# Shaping a nanobody interface against a DUF2283 protein

The target is a DUF2283 domain-containing protein from Candidatus Methanofastidiosa: MDLLGGKLEASDKKLISYDSDCDILFVHSGYGSDEKFKGNFDVGDIVLDVSNKGKVRGIEVMNASEYLELNTDILNHLTDFEFQVNQHKNRIGITLVLIADQIKKEKDIIVPLAMALS

The starting binder is a nanobody (VHH): EVQLVESGGGLVQAGESLRLSCAASGSLRSFGVVGWYRQPPGKQREGVAAINRLQEIEYAESVKGRFAISKANAKNTVYLQMNSLRPEDTAVYYCKVSNADDEYWGQGTQVTVSS

Residues are numbered sequentially along each chain, not by an antibody scheme. All structures and changes in binding described here are computational predictions, and none has been checked by experiment.

The site mixes nonpolar and charged surface. The binder's CDR1 and CDR2 loops meet at a target helix bearing L8 and E9. CDR2 continues past target S11 and K13 to the strand residues L15, F26 and H28, while CDR3 lies against target K36 to K38. Binder R29 and R53 both form salt bridges with target E60.

Each mutant is made from the best design so far, the incumbent, and is compared with it.

## Around the L8 and E9 helix

The first mutant, V33->T, changes a CDR1 valine that rests against target L8 and E9. Predicted binding is reduced. Threonine only grazes those two residues. It has nearly the shape of valine, so the likely cause is the exchange of a methyl group for a hydroxyl, a poor partner for leucine.

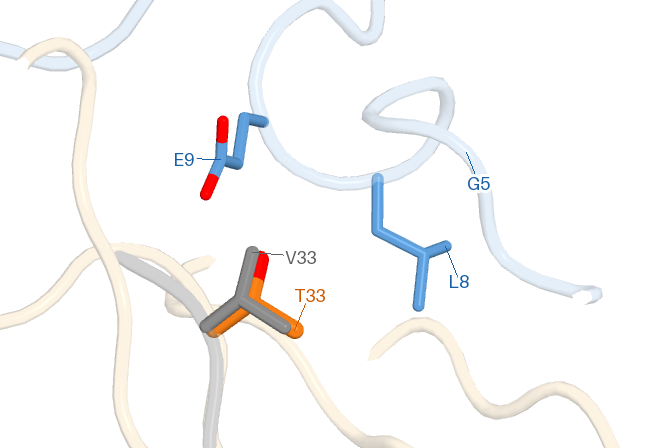
The V33->T swap beside target G5, L8 and E9, with the old side chain in gray, the new one in orange and target residues in blue. In every panel, a dashed line is a polar contact in that particular model; the text counts only contacts that most of the models share.

Nearby in CDR1, F31->I replaces a phenylalanine that hardly reaches target F37. The swap is expected to hurt. Isoleucine has only a glancing contact with target N40, while binder L54 leaves target K13 and binder S98 loses its hydrogen bond to target E9. These distant losses suggest that the ring supports the arrangement of the loops.

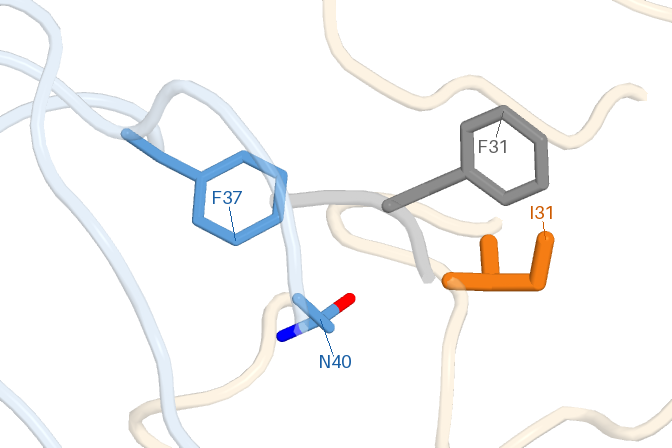
The F31->I swap with target F37 and N40.

V33->N/N52->W changes two neighbors of the helix: the valine against target L8 and E9, and a CDR2 asparagine that lies on L8 and hydrogen-bonds to its backbone. This mutant is expected to be a far weaker binder, and it cannot be placed reliably on the target. Added polarity at position 33 and added bulk at 52 are both plausible causes, but their effects cannot be separated.

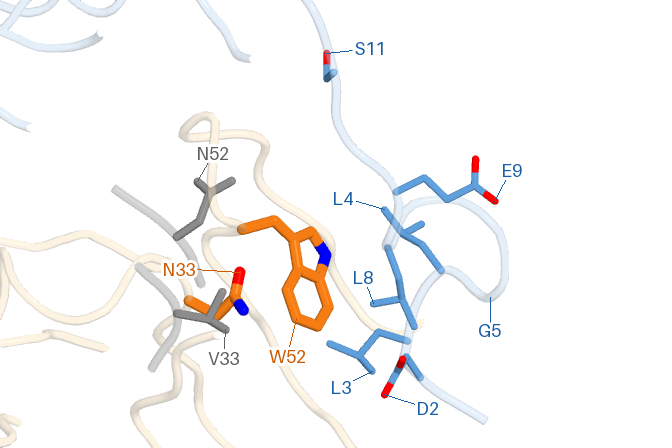
The V33->N/N52->W swaps among target residues including L4, L8, E9 and S11.

In CDR2, E56->T shortens a glutamate that hydrogen-bonds to target S11 and lies along K13. The change is predicted to be harmful. Threonine touches target L8 instead. Binder L54 trades target K13 for Y31, binder Q55 meets target L15, and the bond from binder S98 to target E9 disappears. The new packing apparently cannot replace a long polar side chain that reaches S11.

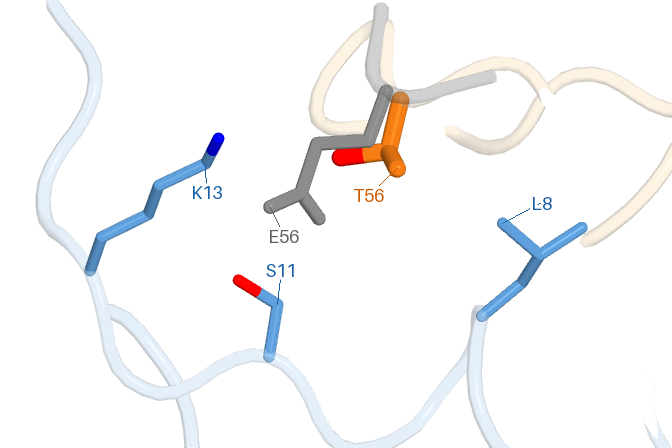
The E56->T swap with target L8, S11 and K13.

V33->P/S98->K alters the valine on target L8 and E9 together with the CDR3 serine that hydrogen-bonds to E9. Predicted binding is improved, and this mutant becomes the incumbent. Proline keeps both helix contacts, while lysine forms a salt bridge with E9 and lies against target L4.

The binder also shifts. Its A50 and K96 reach target L3 and L4, respectively, and its L54 backbone bonds to target K13, although its R53 gives up target F37 and D49. Charge pairing and a stiffer CDR1 may both contribute, but the gain can be credited only to the pair.

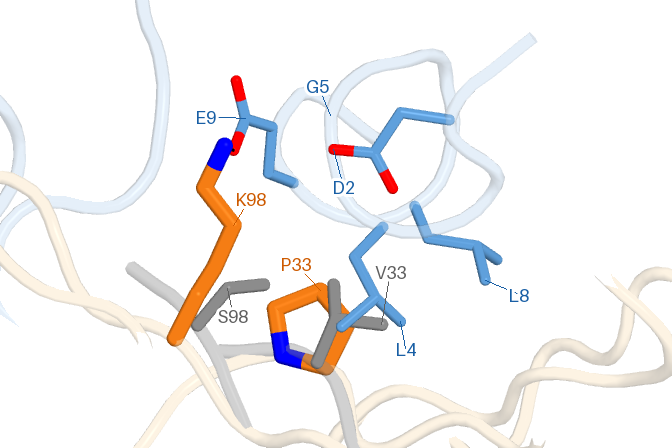
The V33->P/S98->K swaps with target D2, L4, G5, L8 and E9.

I51->P/N52->D changes adjacent CDR2 residues, the isoleucine at the fringe of target L8 and the asparagine bonded to the L8 backbone. The pair is predicted to be severely damaging, and no dependable model of the complex emerges. Proline may distort the strand entering CDR2, and aspartate lacks the amide that donates a hydrogen bond. Either could account for the result.

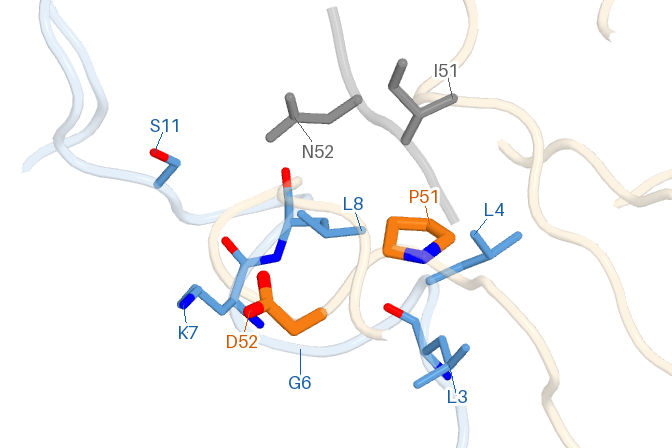
The I51->P/N52->D mutant laid onto the earlier design's pose, near target residues including K7, L8 and S11.

K98->G removes the CDR3 side chain that pairs with target E9 and leans on L4. Predicted binding is reduced. Glycine makes no lasting contact, binder Y37 in the framework loses target D2 and L4, and binder A50 loses target L3. Binder R53 regains its salt bridge with target D49, evidently without making up the difference. The lysine seems to help hold the target's N-terminal segment as well as its helix.

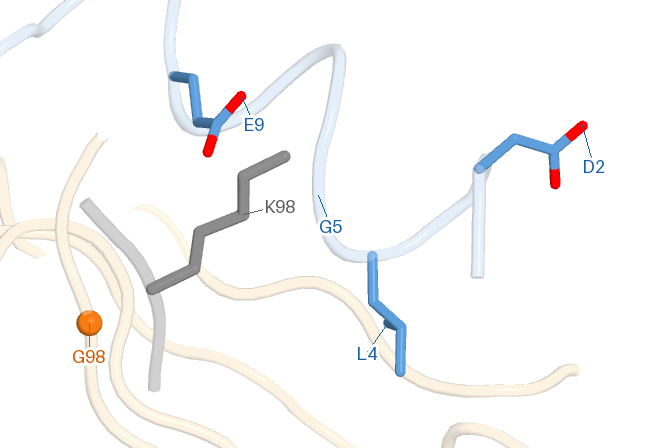
The K98->G swap with target D2, L4, G5 and E9.

P33->M puts a long, flexible side chain where proline meets target L8 and E9. The result is expected to be a weaker binder. Methionine retains only L8, and binder A50 and K96 lose target L3 and L4, though binder E58 gains target L4 and binder R53 recovers target D49. Nonpolar character alone appears insufficient here, and a compact shape probably matters too.

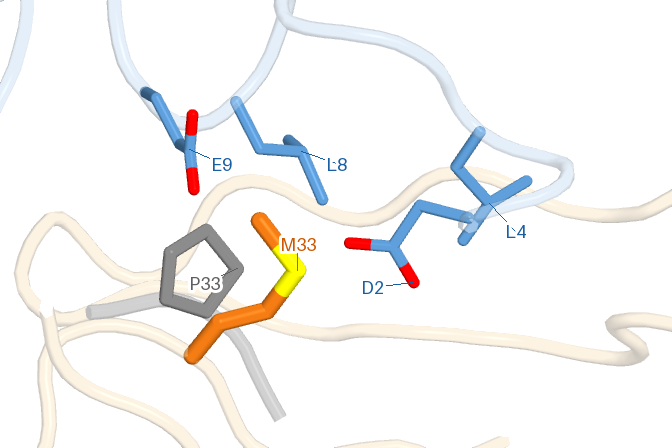
The P33->M swap with target D2, L4, L8 and E9.

## The helix and the strand from K38 to N40

S30->P replaces a CDR1 serine that scarcely contacts target N40. Predicted binding is essentially unchanged, so the incumbent keeps serine. Proline is just as peripheral, and binder E103 comes near the like-charged target D2. The loop seems able to accept a restricted backbone at this point.

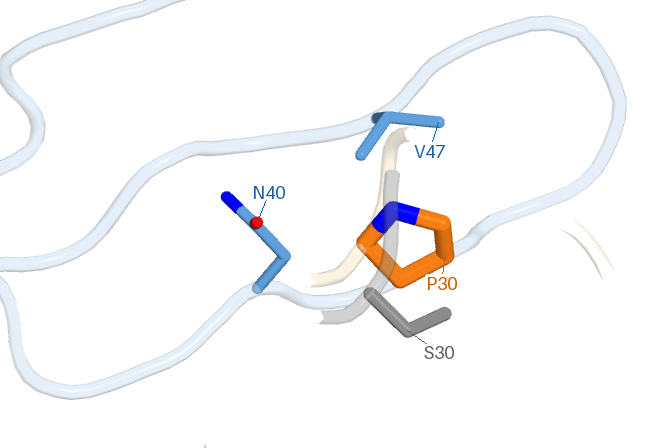
The S30->P swap with target N40 and V47.

N52->R changes only the CDR2 asparagine that sits on target L8 and bonds to its backbone. This is expected to hurt greatly, and the mutant has no trustworthy placement on the target. Because the swap is isolated, it points directly to position 52. A small, neutral amide probably fits against the helix where a long, charged group cannot, which also agrees with both double mutants that lack N52.

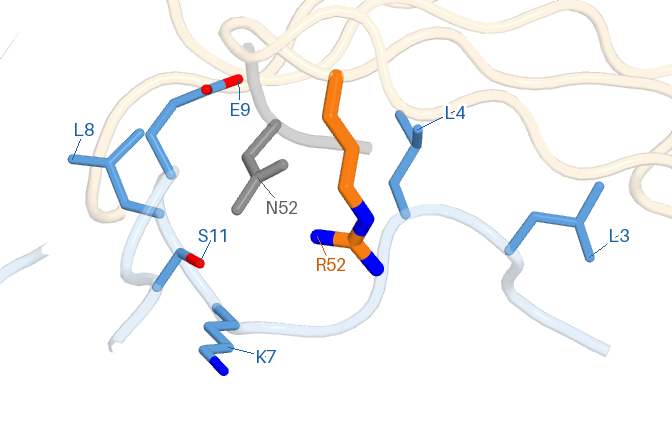
The N52->R swap among target residues including K7, L8, E9 and S11.

In CDR3, A100->Y enlarges an alanine whose contact in the incumbent is a backbone-to-backbone hydrogen bond with target K38. The swap is predicted to be advantageous and is carried forward. Tyrosine preserves that bond, lies across target K38, G39 and N40, and hydrogen-bonds to the N40 backbone. Binder A74 also meets target C22. Since G39 has no side chain, the strand likely offers an open surface for a flat ring.

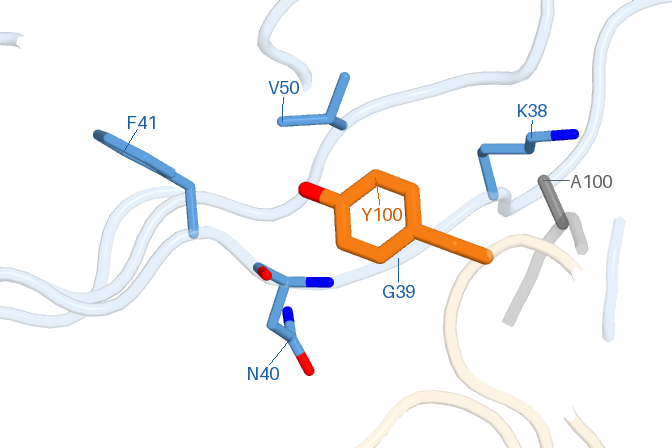
The A100->Y swap with target K38, G39, N40, F41 and V50, the old binder laid onto the new pose.

I51->F puts a ring in place of the CDR2 isoleucine that only brushes target L8. Predicted binding is sharply reduced, and the bound arrangement becomes uncertain. Target contacts do not explain this. The residue usually points into the nanobody's own core, so a larger group may displace CDR2.

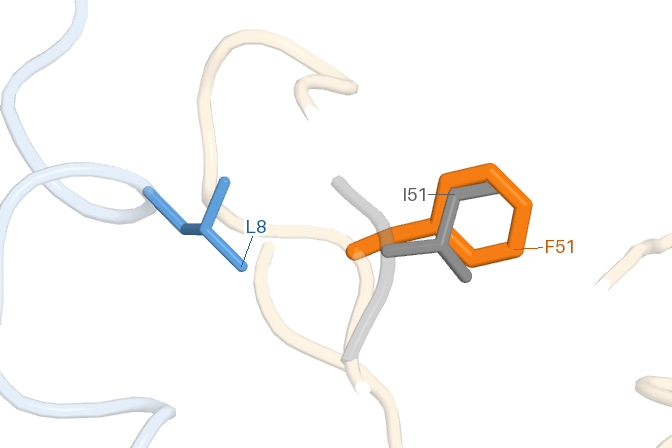
The I51->F mutant laid onto the earlier design's pose, beside target L8.

S30->R revisits the CDR1 serine, which in the present incumbent hydrogen-bonds to target E60. The swap is predicted to be tolerated but brings no clear gain, and serine stays. Arginine lies against target V47 and E60 and forms a salt bridge with the latter. The cost of ordering and desolvating a long, charged side chain may cancel those contacts.

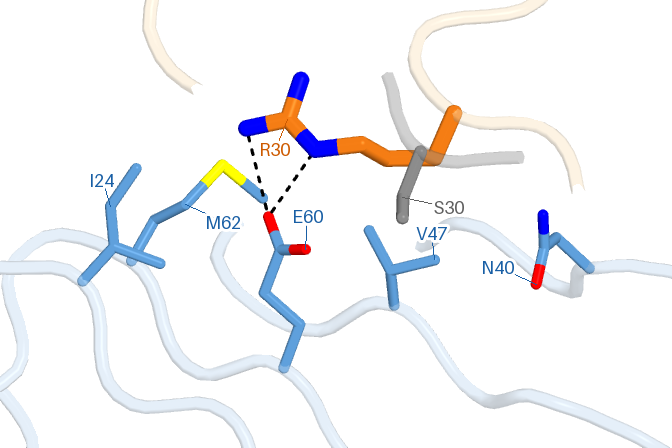
The S30->R swap with target I24, N40, V47, E60 and M62.

P33->T exchanges the CDR1 proline, now touching target F37 as well as L8 and E9, for a small polar residue. A weaker binder is expected. Threonine contacts target L4 in place of all three, while binder R53 again pairs with target D49. Threonine thus trails both valine and proline here, consistent with a preference for a compact, nonpolar side chain.

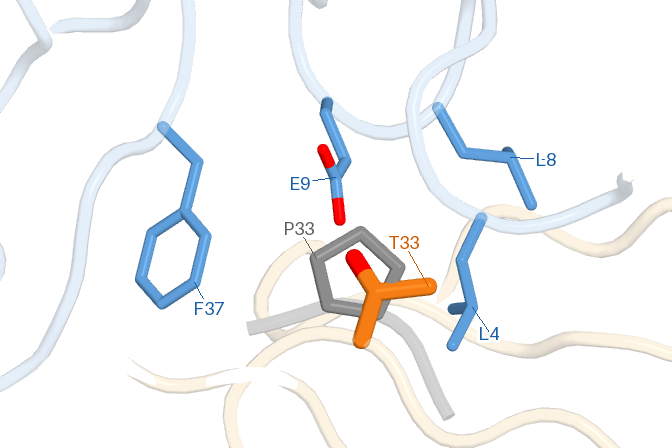
The P33->T swap with target L4, L8, E9 and F37.

## The target's strands against the binder's loops

D101->E lengthens the CDR3 aspartate that forms a salt bridge with target K38. The change is predicted to be harmless, without benefit, and the incumbent stands. Glutamate makes only marginal contact with K38, while binder L54 picks up target F26. Either the salt bridge contributes little or the new packing offsets its loss.

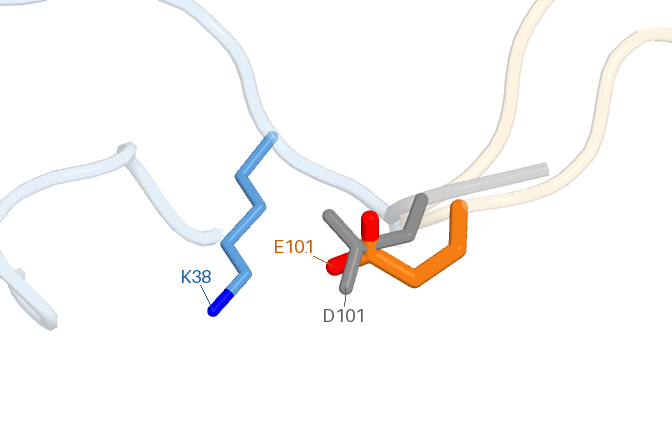
The D101->E swap with target K38.

Y100->F removes the hydroxyl from the CDR3 tyrosine that covers target K38 to N40 and bonds to the N40 backbone. The swap is expected to help, and the mutant becomes the incumbent. Phenylalanine keeps the packing and the backbone bond with K38, losing only the hydrogen bond to N40. The ring therefore seems to supply the benefit, whereas the hydroxyl may cost more to strip of water than its bond repays.

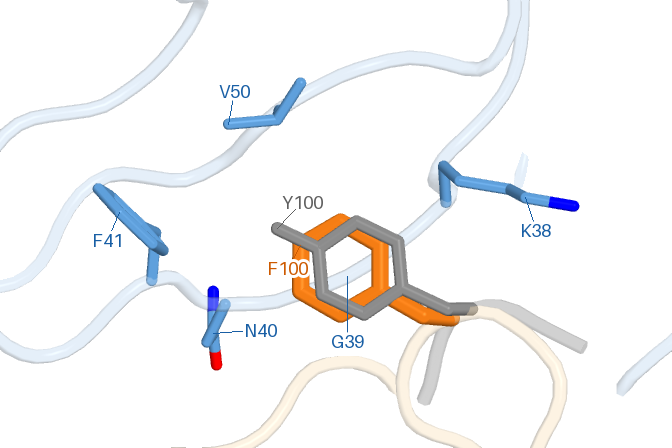
The Y100->F swap with target K38, G39, N40, F41 and V50.

S30->T/N99->T changes the CDR1 serine bonded to target E60 and the CDR3 asparagine that rests on target G39 and bonds to the N40 backbone. Together they are predicted to be harmful. Binder T30 touches target V47 but loses the E60 bond, and binder T99 merely skims the strand. The tolerance of position 30 for proline and arginine makes position 99 the likelier cause, although no single swap establishes this.

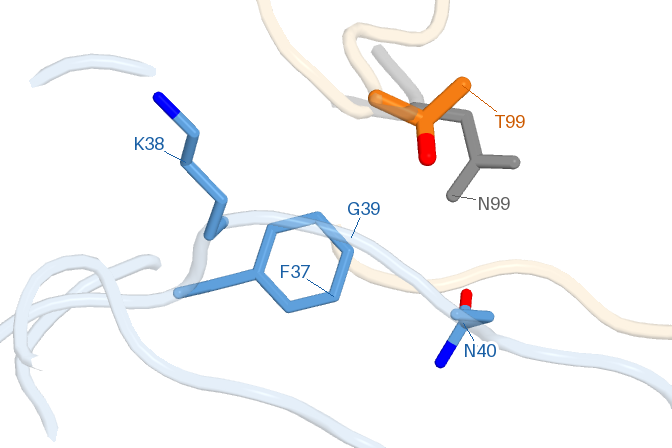
The N99->T swap with target F37, K38, G39 and N40.

In CDR2, L54->Y replaces a leucine that nestles among target K13, L15 and H28 and bonds to K13 through its own backbone. Predicted binding is reduced. Tyrosine keeps those neighbors, adds target S11, and hydrogen-bonds to H28 and the K13 backbone, though the original backbone bond is gone. The contacts offer no clear explanation, and leucine may simply fit with less strain.

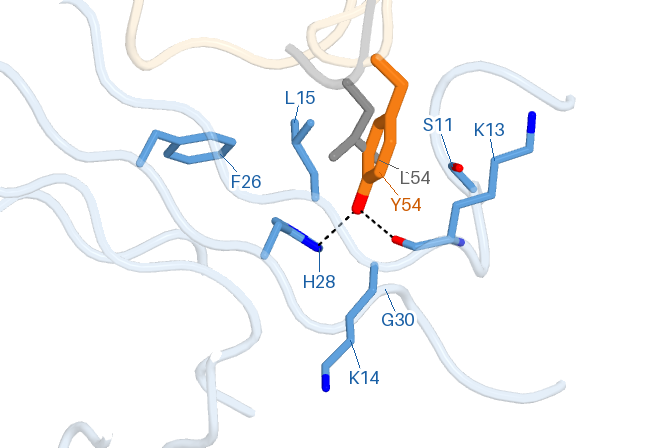
The L54->Y swap among target residues including S11, K13, L15 and H28.

F100->V substitutes a small, branched side chain for the CDR3 ring spanning target K38, G39 and N40. It is predicted to be highly damaging. Valine touches only K38 and loses the backbone bond to it. CDR1 rearranges as well: binder R29 moves its bond from target G44 to N40, binder S30 releases target E60, and binder P33 trades target F37 for L4. The broad ring probably seats CDR3 on the strand and steadies the neighboring loop.

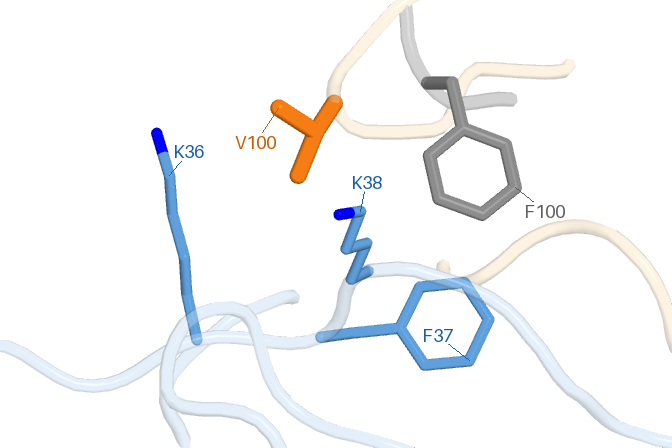
The F100->V swap with target K36, F37 and K38, the old binder laid onto the new pose.

## The interface as a whole

The best design carries V33->P/S98->K/A100->F. It is expected to be a far stronger binder than the starting nanobody, and its interface is modelled with confidence.

Its sequence is: EVQLVESGGGLVQAGESLRLSCAASGSLRSFGPVGWYRQPPGKQREGVAAINRLQEIEYAESVKGRFAISKANAKNTVYLQMNSLRPEDTAVYYCKVKNFDDEYWGQGTQVTVSS

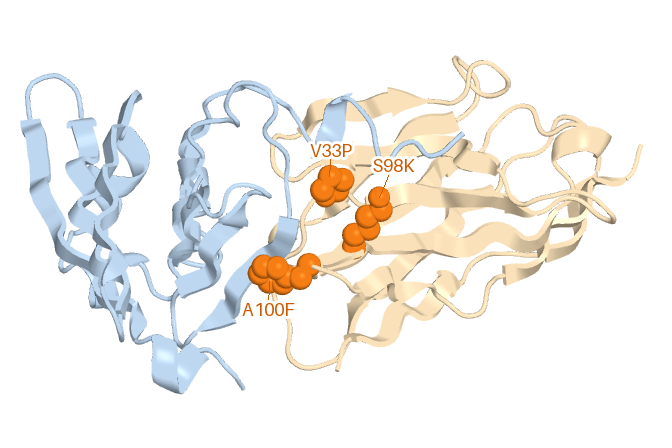
The whole final complex, with the target in pale blue, the binder in pale orange and the side chains that differ from the start as orange spheres.

The predictions favor a binder that holds the target's helix, its N-terminal segment and its K38 to N40 strand together. At the helix, they favor a compact, nonpolar residue at binder position 33 and asparagine at 52. Proline at 33 does well in combination with lysine at 98, which in the final model pairs with target D2 and E9. Binder Y37, A50 and K96 cover target D2 to L4.

On the strand, the preferred residue at binder position 100 is aromatic, with phenylalanine ahead of tyrosine, probably supported by asparagine at 99. In CDR2, the predictions favor keeping leucine at 54 and glutamate at 56. Binder positions 30 and 101 appear more permissive.

Changes to avoid are a polar or long side chain at 33, replacement of N52, glycine at 98 and a small side chain at 100. Binder F31 and I51 are also best retained despite their scant contact with the target, probably because they shape the loops that carry the interface.